# A two-helix minibinder against a peroxiredoxin

The site on this thioredoxin-dependent peroxiredoxin from Chloroflexota posed a problem of mixed chemistry. Exposed aromatic and aliphatic side chains lay among arginines, a lysine and a glutamate, largely on loops. A binder had to cover the nonpolar groups while accommodating the charges beside them.

Target sequence: MLKINSLAPDFTATLSSGEQFTLSENKGTNIILYFYPRAFTYGCTIETKSFGDAYEEIKSLNGIVVGISADEVGTLDQFATSCYSPFELASDSTGEIRKLYDVQRKFNLGTSRVTYVIDTNGVIQNVIHNEVLMNIHVTASVKALRELDTGTIKA

Starting binder, 65 residues: SEIEEIYRFALKQIEYEAKEILNDLRNGLAKGKVSSEEAKEYLKDIKKEMREQFREVIEEMLENQ

A model of the two together, with the target as the first chain:
């Protein structure tokens, strides 16, 4: 996993809407980037809906959410719709972004469940790895945004 | 109780995540992406990881009592 206080590597991915997302073009906004193994699974559905439930608070803290998996764009569009997701999902169909963020499982067996909180300057301020409890990704991310907002963590 | 419900919910998440990981491993073996030795190593690592993360869940639940 990448280290806290390092620059988040830049990337471009196609979103569930068909639009392009480039990380470096989103400086000035906090970004919760959560990696998950596969759309339409039990844990990933819980995680996506849980971020959806927190999304109004995340927005109030100058944040956006981007979920990312190796699923194709069309699958992600269907998944986002089924979850009533208020945010978009990015496709890492080549697996290059998960390598860049050091969240590829051993032997290329998929994507680890890791969340990065990236501040307005593109700096990683928190990293959450948990394959078991989906809520910790959301609560720890929101806590990090609150700390950035109060100046407890300096951007 | 509320704690028992949270505990059972965490166990259910572990069960589903373990099934997905095992399915990915089974497919990797079938496609020649992993050897039998690599599969044993992967299973050992995953079991350790999920056990540690489950312990963290239980500790967090007890702290919120």
């Amino acid at each position: 996993m990448l280290k806290i206080n390092s620059l988040a590597p830049d990337f471009t991915a196609t979103l569930s809407s068909g639009e392009q997302f480039t990380l470096s073009e989103n400086k000035g906004t906090n970004i919760i980037l959560y990696f998950y193994p596969r759309a339409f699974t039990y844990g990933c559905t819980i995680e996506t809906k849980s971020f959806g439930d927190a999304y109004e608070e995340i927005k109030s803290l100058n944040g956006i959410v981007v979920g990312i998996s190796a699923d194709e764009v069309g699958t992600l569009d269907q998944f986002a719709t089924s979850c009533y997701s208020p945010f978009e999902l990015a496709s890492d169909s080549t697996g290059e972004i998960r390598k860049l963020y050091d969240v590829q499982r051993k032997f290329n067996l998929g994507t680890s469940r890791v969340t990065y909180v990236i501040d307005t300057n593109g700096v990683i301020q928190n990293v959450i790895h948990n394959e078991v409890l989906m809520n910790i990704h959301v609560t720890a991310s929101v806590k990090a945004l609150r700390e950035l907002d109060t100046g407890t963590i300096k951007a | 109780s509320e704690i028992e419900e949270i505990y059972r919910f965490a166990l259910k998440q572990i069960e589903y995540e373990a099934k997905e990981i095992l399915n990915d491993l089974r497919n990797g073996l079938a496609k020649g992406k992993v050897s039998s030795e690599e599969a044993k190593e992967y299973l050992k690592d995953i079991k350790k990881e999920m056990r540690e993360q489950f312990r963290e869940v239980i500790e967090e639940m007890l702290e919120n009592q």

All structures were computed, and every effect described here came from a prediction of interface quality rather than from a measurement. Each mutant was made from, and compared with, the best binder so far, called the template.

## Around the target's Phe107 and Val132

The first mutant, I21F with Y42F, was superior by the score and became the template. Binder Phe21 lay against target Arg105, as isoleucine had. Losing its hydroxyl, binder residue 42 kept target Phe107 and Leu109 and exchanged Lys106 for Arg105. Nonpolar rings may suit this patch and the arginine's long stem, though neither mutation was tested alone.

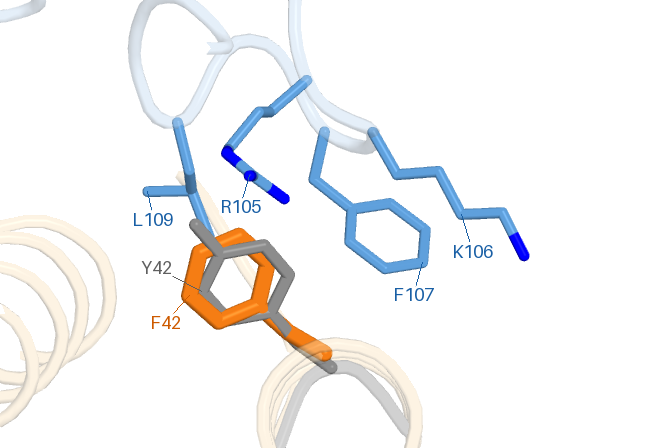
Y42F beside target Arg105, Lys106, Phe107 and Leu109, with the old side chain gray, the new one orange and target residues blue. Each close-up shows one of several predicted models, with close polar atoms joined by dashes; the description keeps to bonds found in a majority of the models.

I14F and Y16H together came out ahead in the prediction and were carried forward. Both positions kept their partners, target Val132 and Tyr42 respectively, and the larger Phe14 may have covered the valine better. Target Arg105 also switched its salt bridge from binder Glu49 to Asp24.

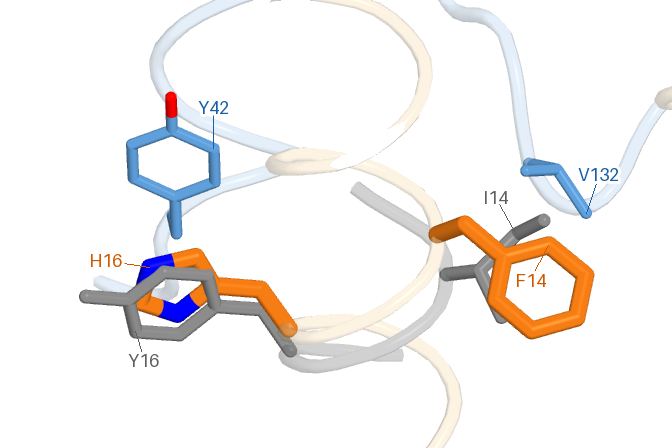
I14F and Y16H with target Tyr42 and Val132.

E41Y with F42H underperformed badly in silico. In the template, binder Glu41 paired with target Lys106 while Phe42 covered the neighboring hydrophobic patch. The mutant could not be placed reliably, so removal of the charge and introduction of a polar ring were only possible causes.

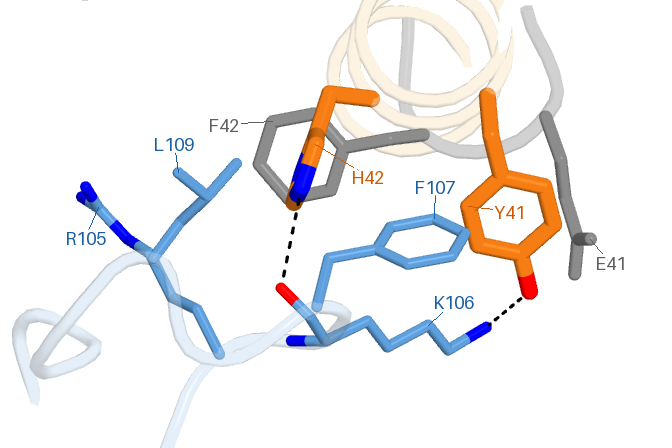
F42H and E41Y with target Arg105, Lys106, Phe107 and Leu109.

For D24E with F42M, the predicted effect was strongly negative. Binder Glu24 kept the aspartate's charge but lost its salt bridges to target Arg38 and Arg105, suggesting that length mattered. Binder Met42 still reached target Phe107 and Leu109, but touched Lys106 instead of Arg105.

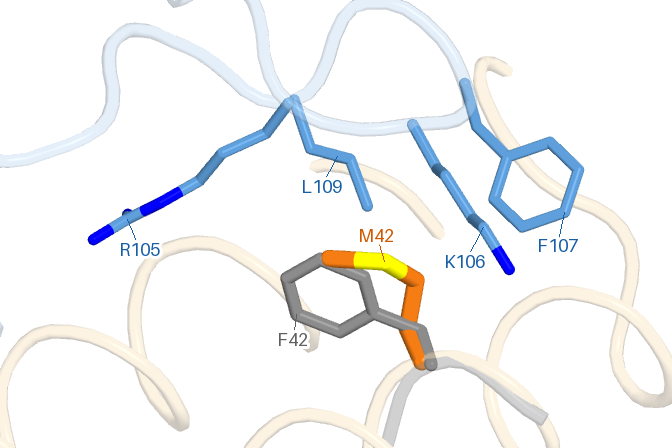
F42M with target Arg105, Lys106, Phe107 and Leu109.

## Helix 1 and the connecting loop

E17T with E38Q left the score about level, and the template stayed. Binder Thr17 gave up a salt bridge to target Arg113 and contacts with Gly43 and Met134, but hydrogen-bonded to the backbone of Glu131, perhaps in compensation. Binder Gln38 still rested on target Phe107.

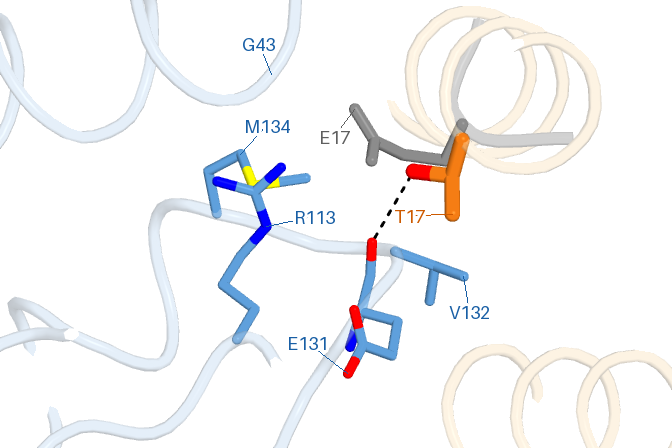
E17T with target Gly43, Arg113, Glu131 and Met134.

K12R, S36K and R55S made no appreciable difference to the prediction and were not kept. Binder Arg12 hydrogen-bonded to target Tyr42, against which the lysine had packed. The other two positions had no lasting contact before or after.

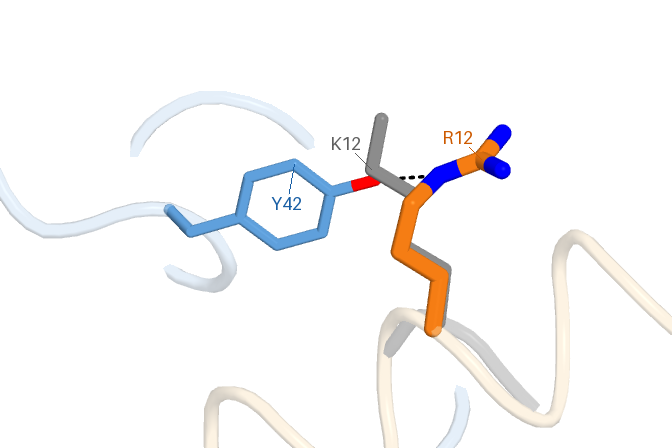
K12R with target Tyr42.

A10V with V34T was inferior by the score. Binder Val10 made fuller contact with target Leu133, but Thr34 lost target Phe107 and only grazed Leu109. Threonine resembles valine with a hydroxyl replacing a methyl, and that polarity plausibly suited the patch poorly.

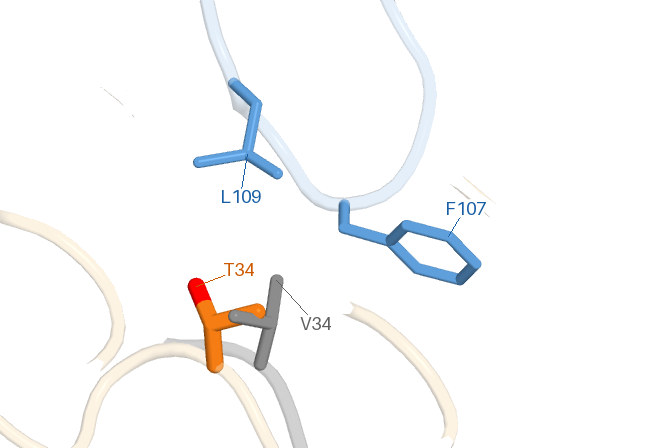
V34T with target Phe107 and Leu109.

The mutant K31R, V34I, I46Q performed on a par with the template in silico and was set aside. Binder Ile34 preserved the packing against target Phe107 and Leu109, consistent with a preference for hydrocarbon there. Binder positions 31 and 46 had little or no contact to lose.

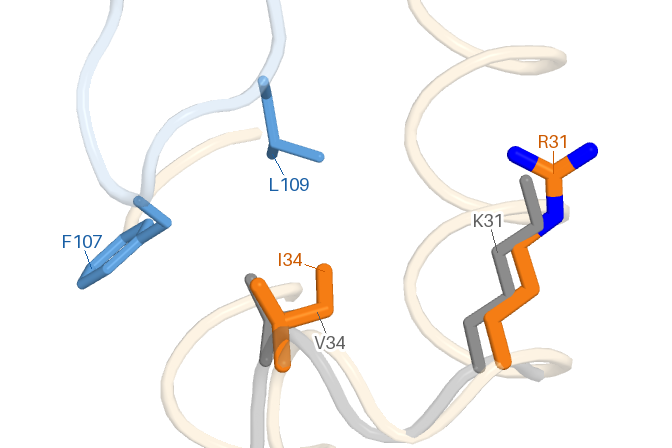
V34I and K31R with target Phe107 and Leu109.

F9R with F21Y was predicted to weaken binding greatly. Binder Arg9 abandoned target Ile46, which the phenylalanine had covered. Binder Tyr21 gained hydrogen bonds to target Arg105 and Glu131, but these may have repaid neither the lost packing nor the cost of stripping water from a hydroxyl.

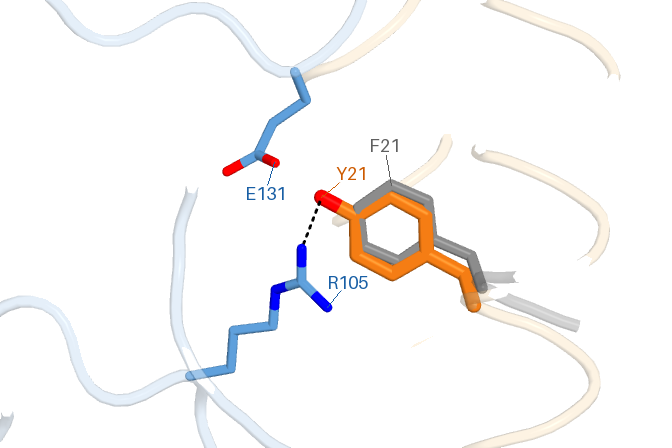
F21Y with target Arg105 and Glu131.

D24Y and K33T came out behind in the prediction. Binder Tyr24 settled against target Pro37, Leu109 and Gly110 at the price of both arginine salt bridges. Binder Thr33 lost the lysine's hydrogen bond to the backbone of target Asn108. Either loss could have contributed.

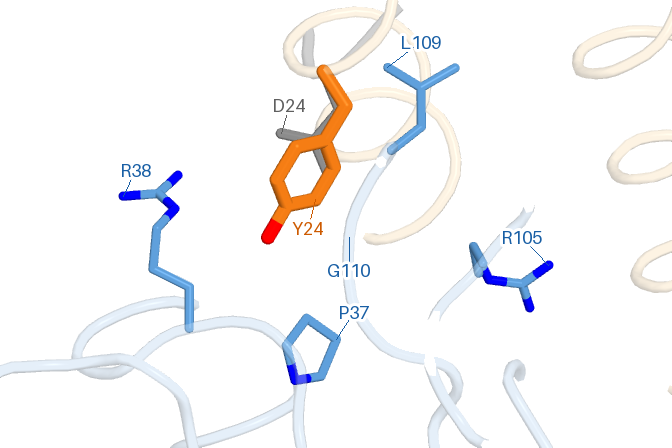
D24Y with target Pro37, Arg38, Arg105, Leu109 and Gly110.

## Near the target's Tyr42, Arg38 and His129

H16S, L25Y and E49D proved far inferior by the score. Binder Ser16 still touched target Tyr42, though without a ring. Binder Tyr25 lost a marginal contact with target Leu109, and the shorter Asp49 scarcely reached target His129. These modest changes did not fully explain so large a drop.

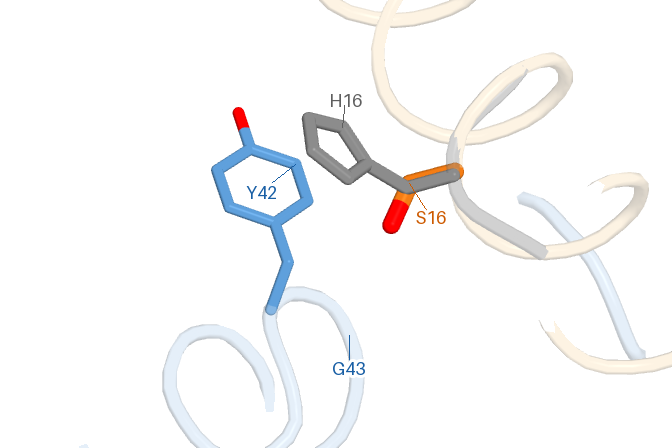
H16S with target Tyr42 and Gly43.

The predicted effect of E20K with M50F was negative. Binder Glu20 had paired with target Arg38 and packed against Thr41, whereas the lysine met only Pro37. Binder Phe50 kept target Val132 and added Glu131. Charge reversal beside an arginine seemed the likelier liability.

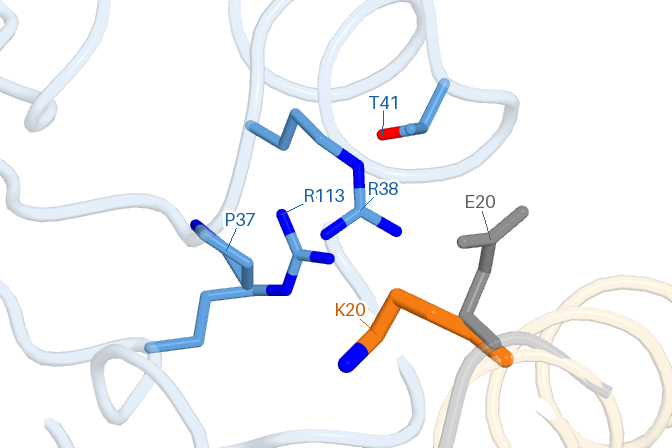
E20K with target Pro37, Arg38, Thr41 and Arg113.

I6E, E38Q and E49L outperformed the template in silico, and this mutant replaced it. Binder Leu49 retained the contact with target His129 while removing a negative charge close to target Glu131. Relief of that repulsion was a plausible, unisolated cause, since binder position 6 stayed off the interface and Gln38 simply kept target Phe107.

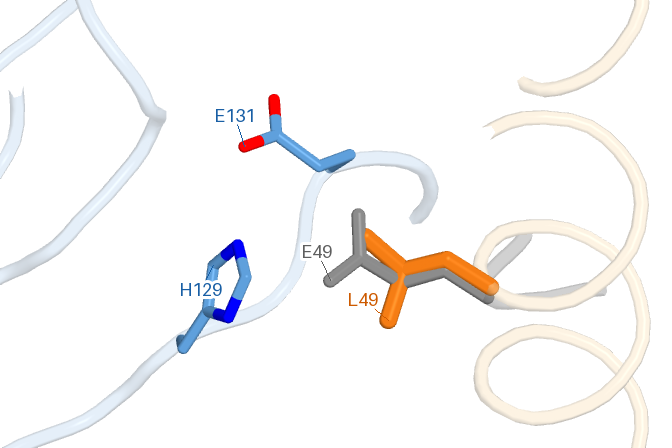
E49L with target His129 and Glu131.

## Toward the ends of the helices

With K12E, A18V and V57G, the predicted effect was neutral, and the template was retained. Binder Glu12 packed against target Tyr42 and added a hydrogen bond, while position 18 remained out of contact. Binder Gly57 only brushed target Leu133 and Ile136, suggesting that the valine's packing on Leu133 was dispensable.

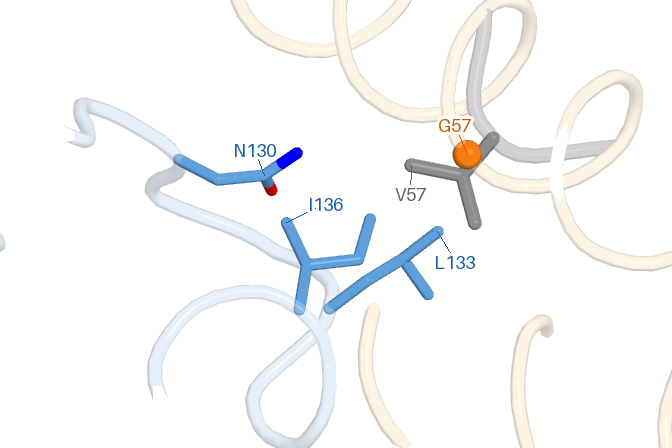
V57G with target Asn130, Leu133 and Ile136.

Q38Y, F42G and V57A fell far behind in the prediction. Binder Tyr38 and Ala57 kept target Phe107 and Leu133 respectively, but Gly42 lost nearly all of the ring's contacts. Binder Phe21 also left target Arg105 and Glu131, and binder Glu41 lost its salt bridge. Removing the ring probably unsettled the whole patch.

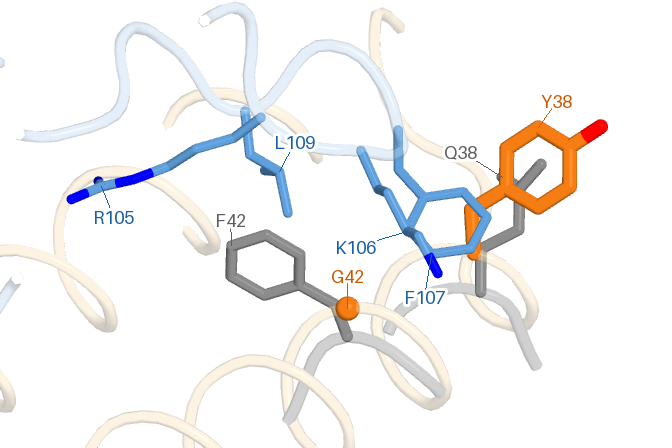
F42G and Q38Y with target Arg105, Lys106, Phe107 and Leu109.

F9W with F54Y was predicted to weaken binding. Binder Trp9 still met target Ile46, and Tyr54 still met target Val132, so the contacts offered no explanation. Extra bulk or polarity may have fitted these aliphatic partners less well.

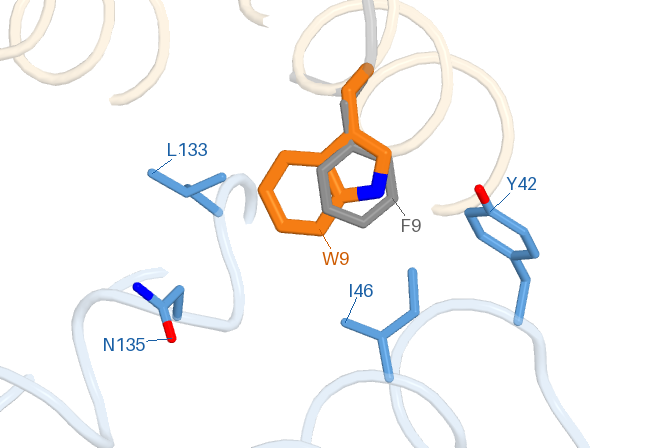
F9W with target Tyr42, Ile46, Leu133 and Asn135.

K31R with L62I was essentially equivalent by the score and was not adopted. Both mutations were conservative, and neither position held a steady contact with the target.

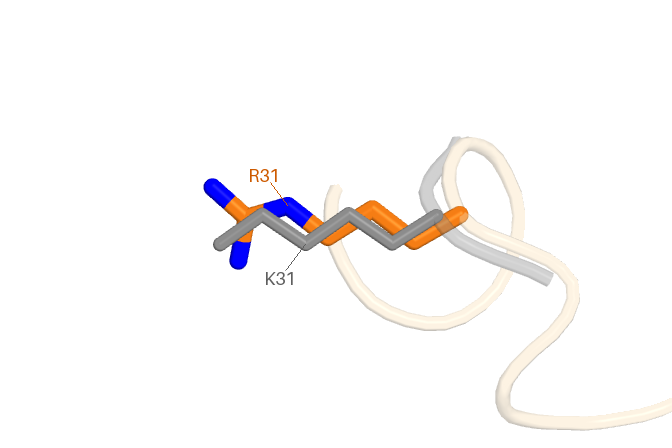
K31R, with no target residue near enough to be drawn.

## The assembled interface

The best design carried I6E, I14F, Y16H, I21F, E38Q, Y42F and E49L. It was far superior to the start by the score, and its interface was modelled with confidence.

Final binder: SEIEEEYRFALKQFEHEAKEFLNDLRNGLAKGKVSSEQAKEFLKDIKKLMREQFREVIEEMLENQ

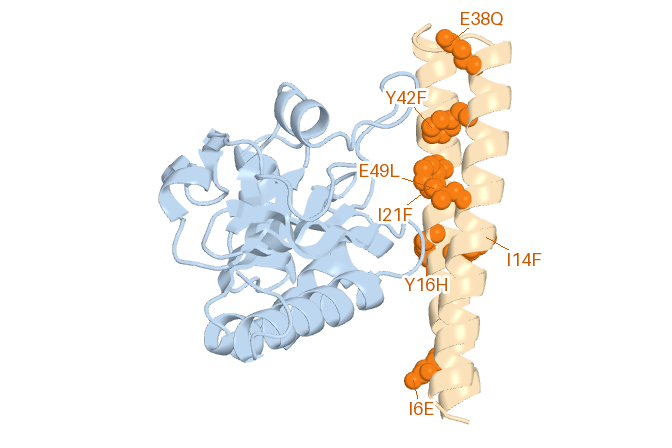
The final complex, with the target pale blue, the binder pale orange and side chains differing from the start as orange spheres.

The predictions favored nonpolar cover at two patches. At the target's Arg105, Phe107 and Leu109, the binder did best with phenylalanines at 21 and 42 and valine or isoleucine at 34. Along the target's Ile46, Val132 and Leu133, it used phenylalanines at 9, 14 and 54, with Gln13 and Gln53 hydrogen-bonding to nearby target backbone. Binder His16 covered target Tyr42.

Acids were favored opposite the target's positive charges: binder Glu20 at Arg38, the short Asp24 between Arg38 and Arg105, and Glu41 and Asp45 at Lys106. At binder position 49, near target Glu131, neutral leucine was preferred.

Because mutations came in groups, the warnings remained inferences. The predictions argued against giving up the ring at binder position 42, adding hydroxyls at 21, 34 or 54, replacing Phe9, lengthening Asp24 or reversing the charge at 20. Binder positions 12, 31, 36, 55, 57 and 62 appeared more tolerant.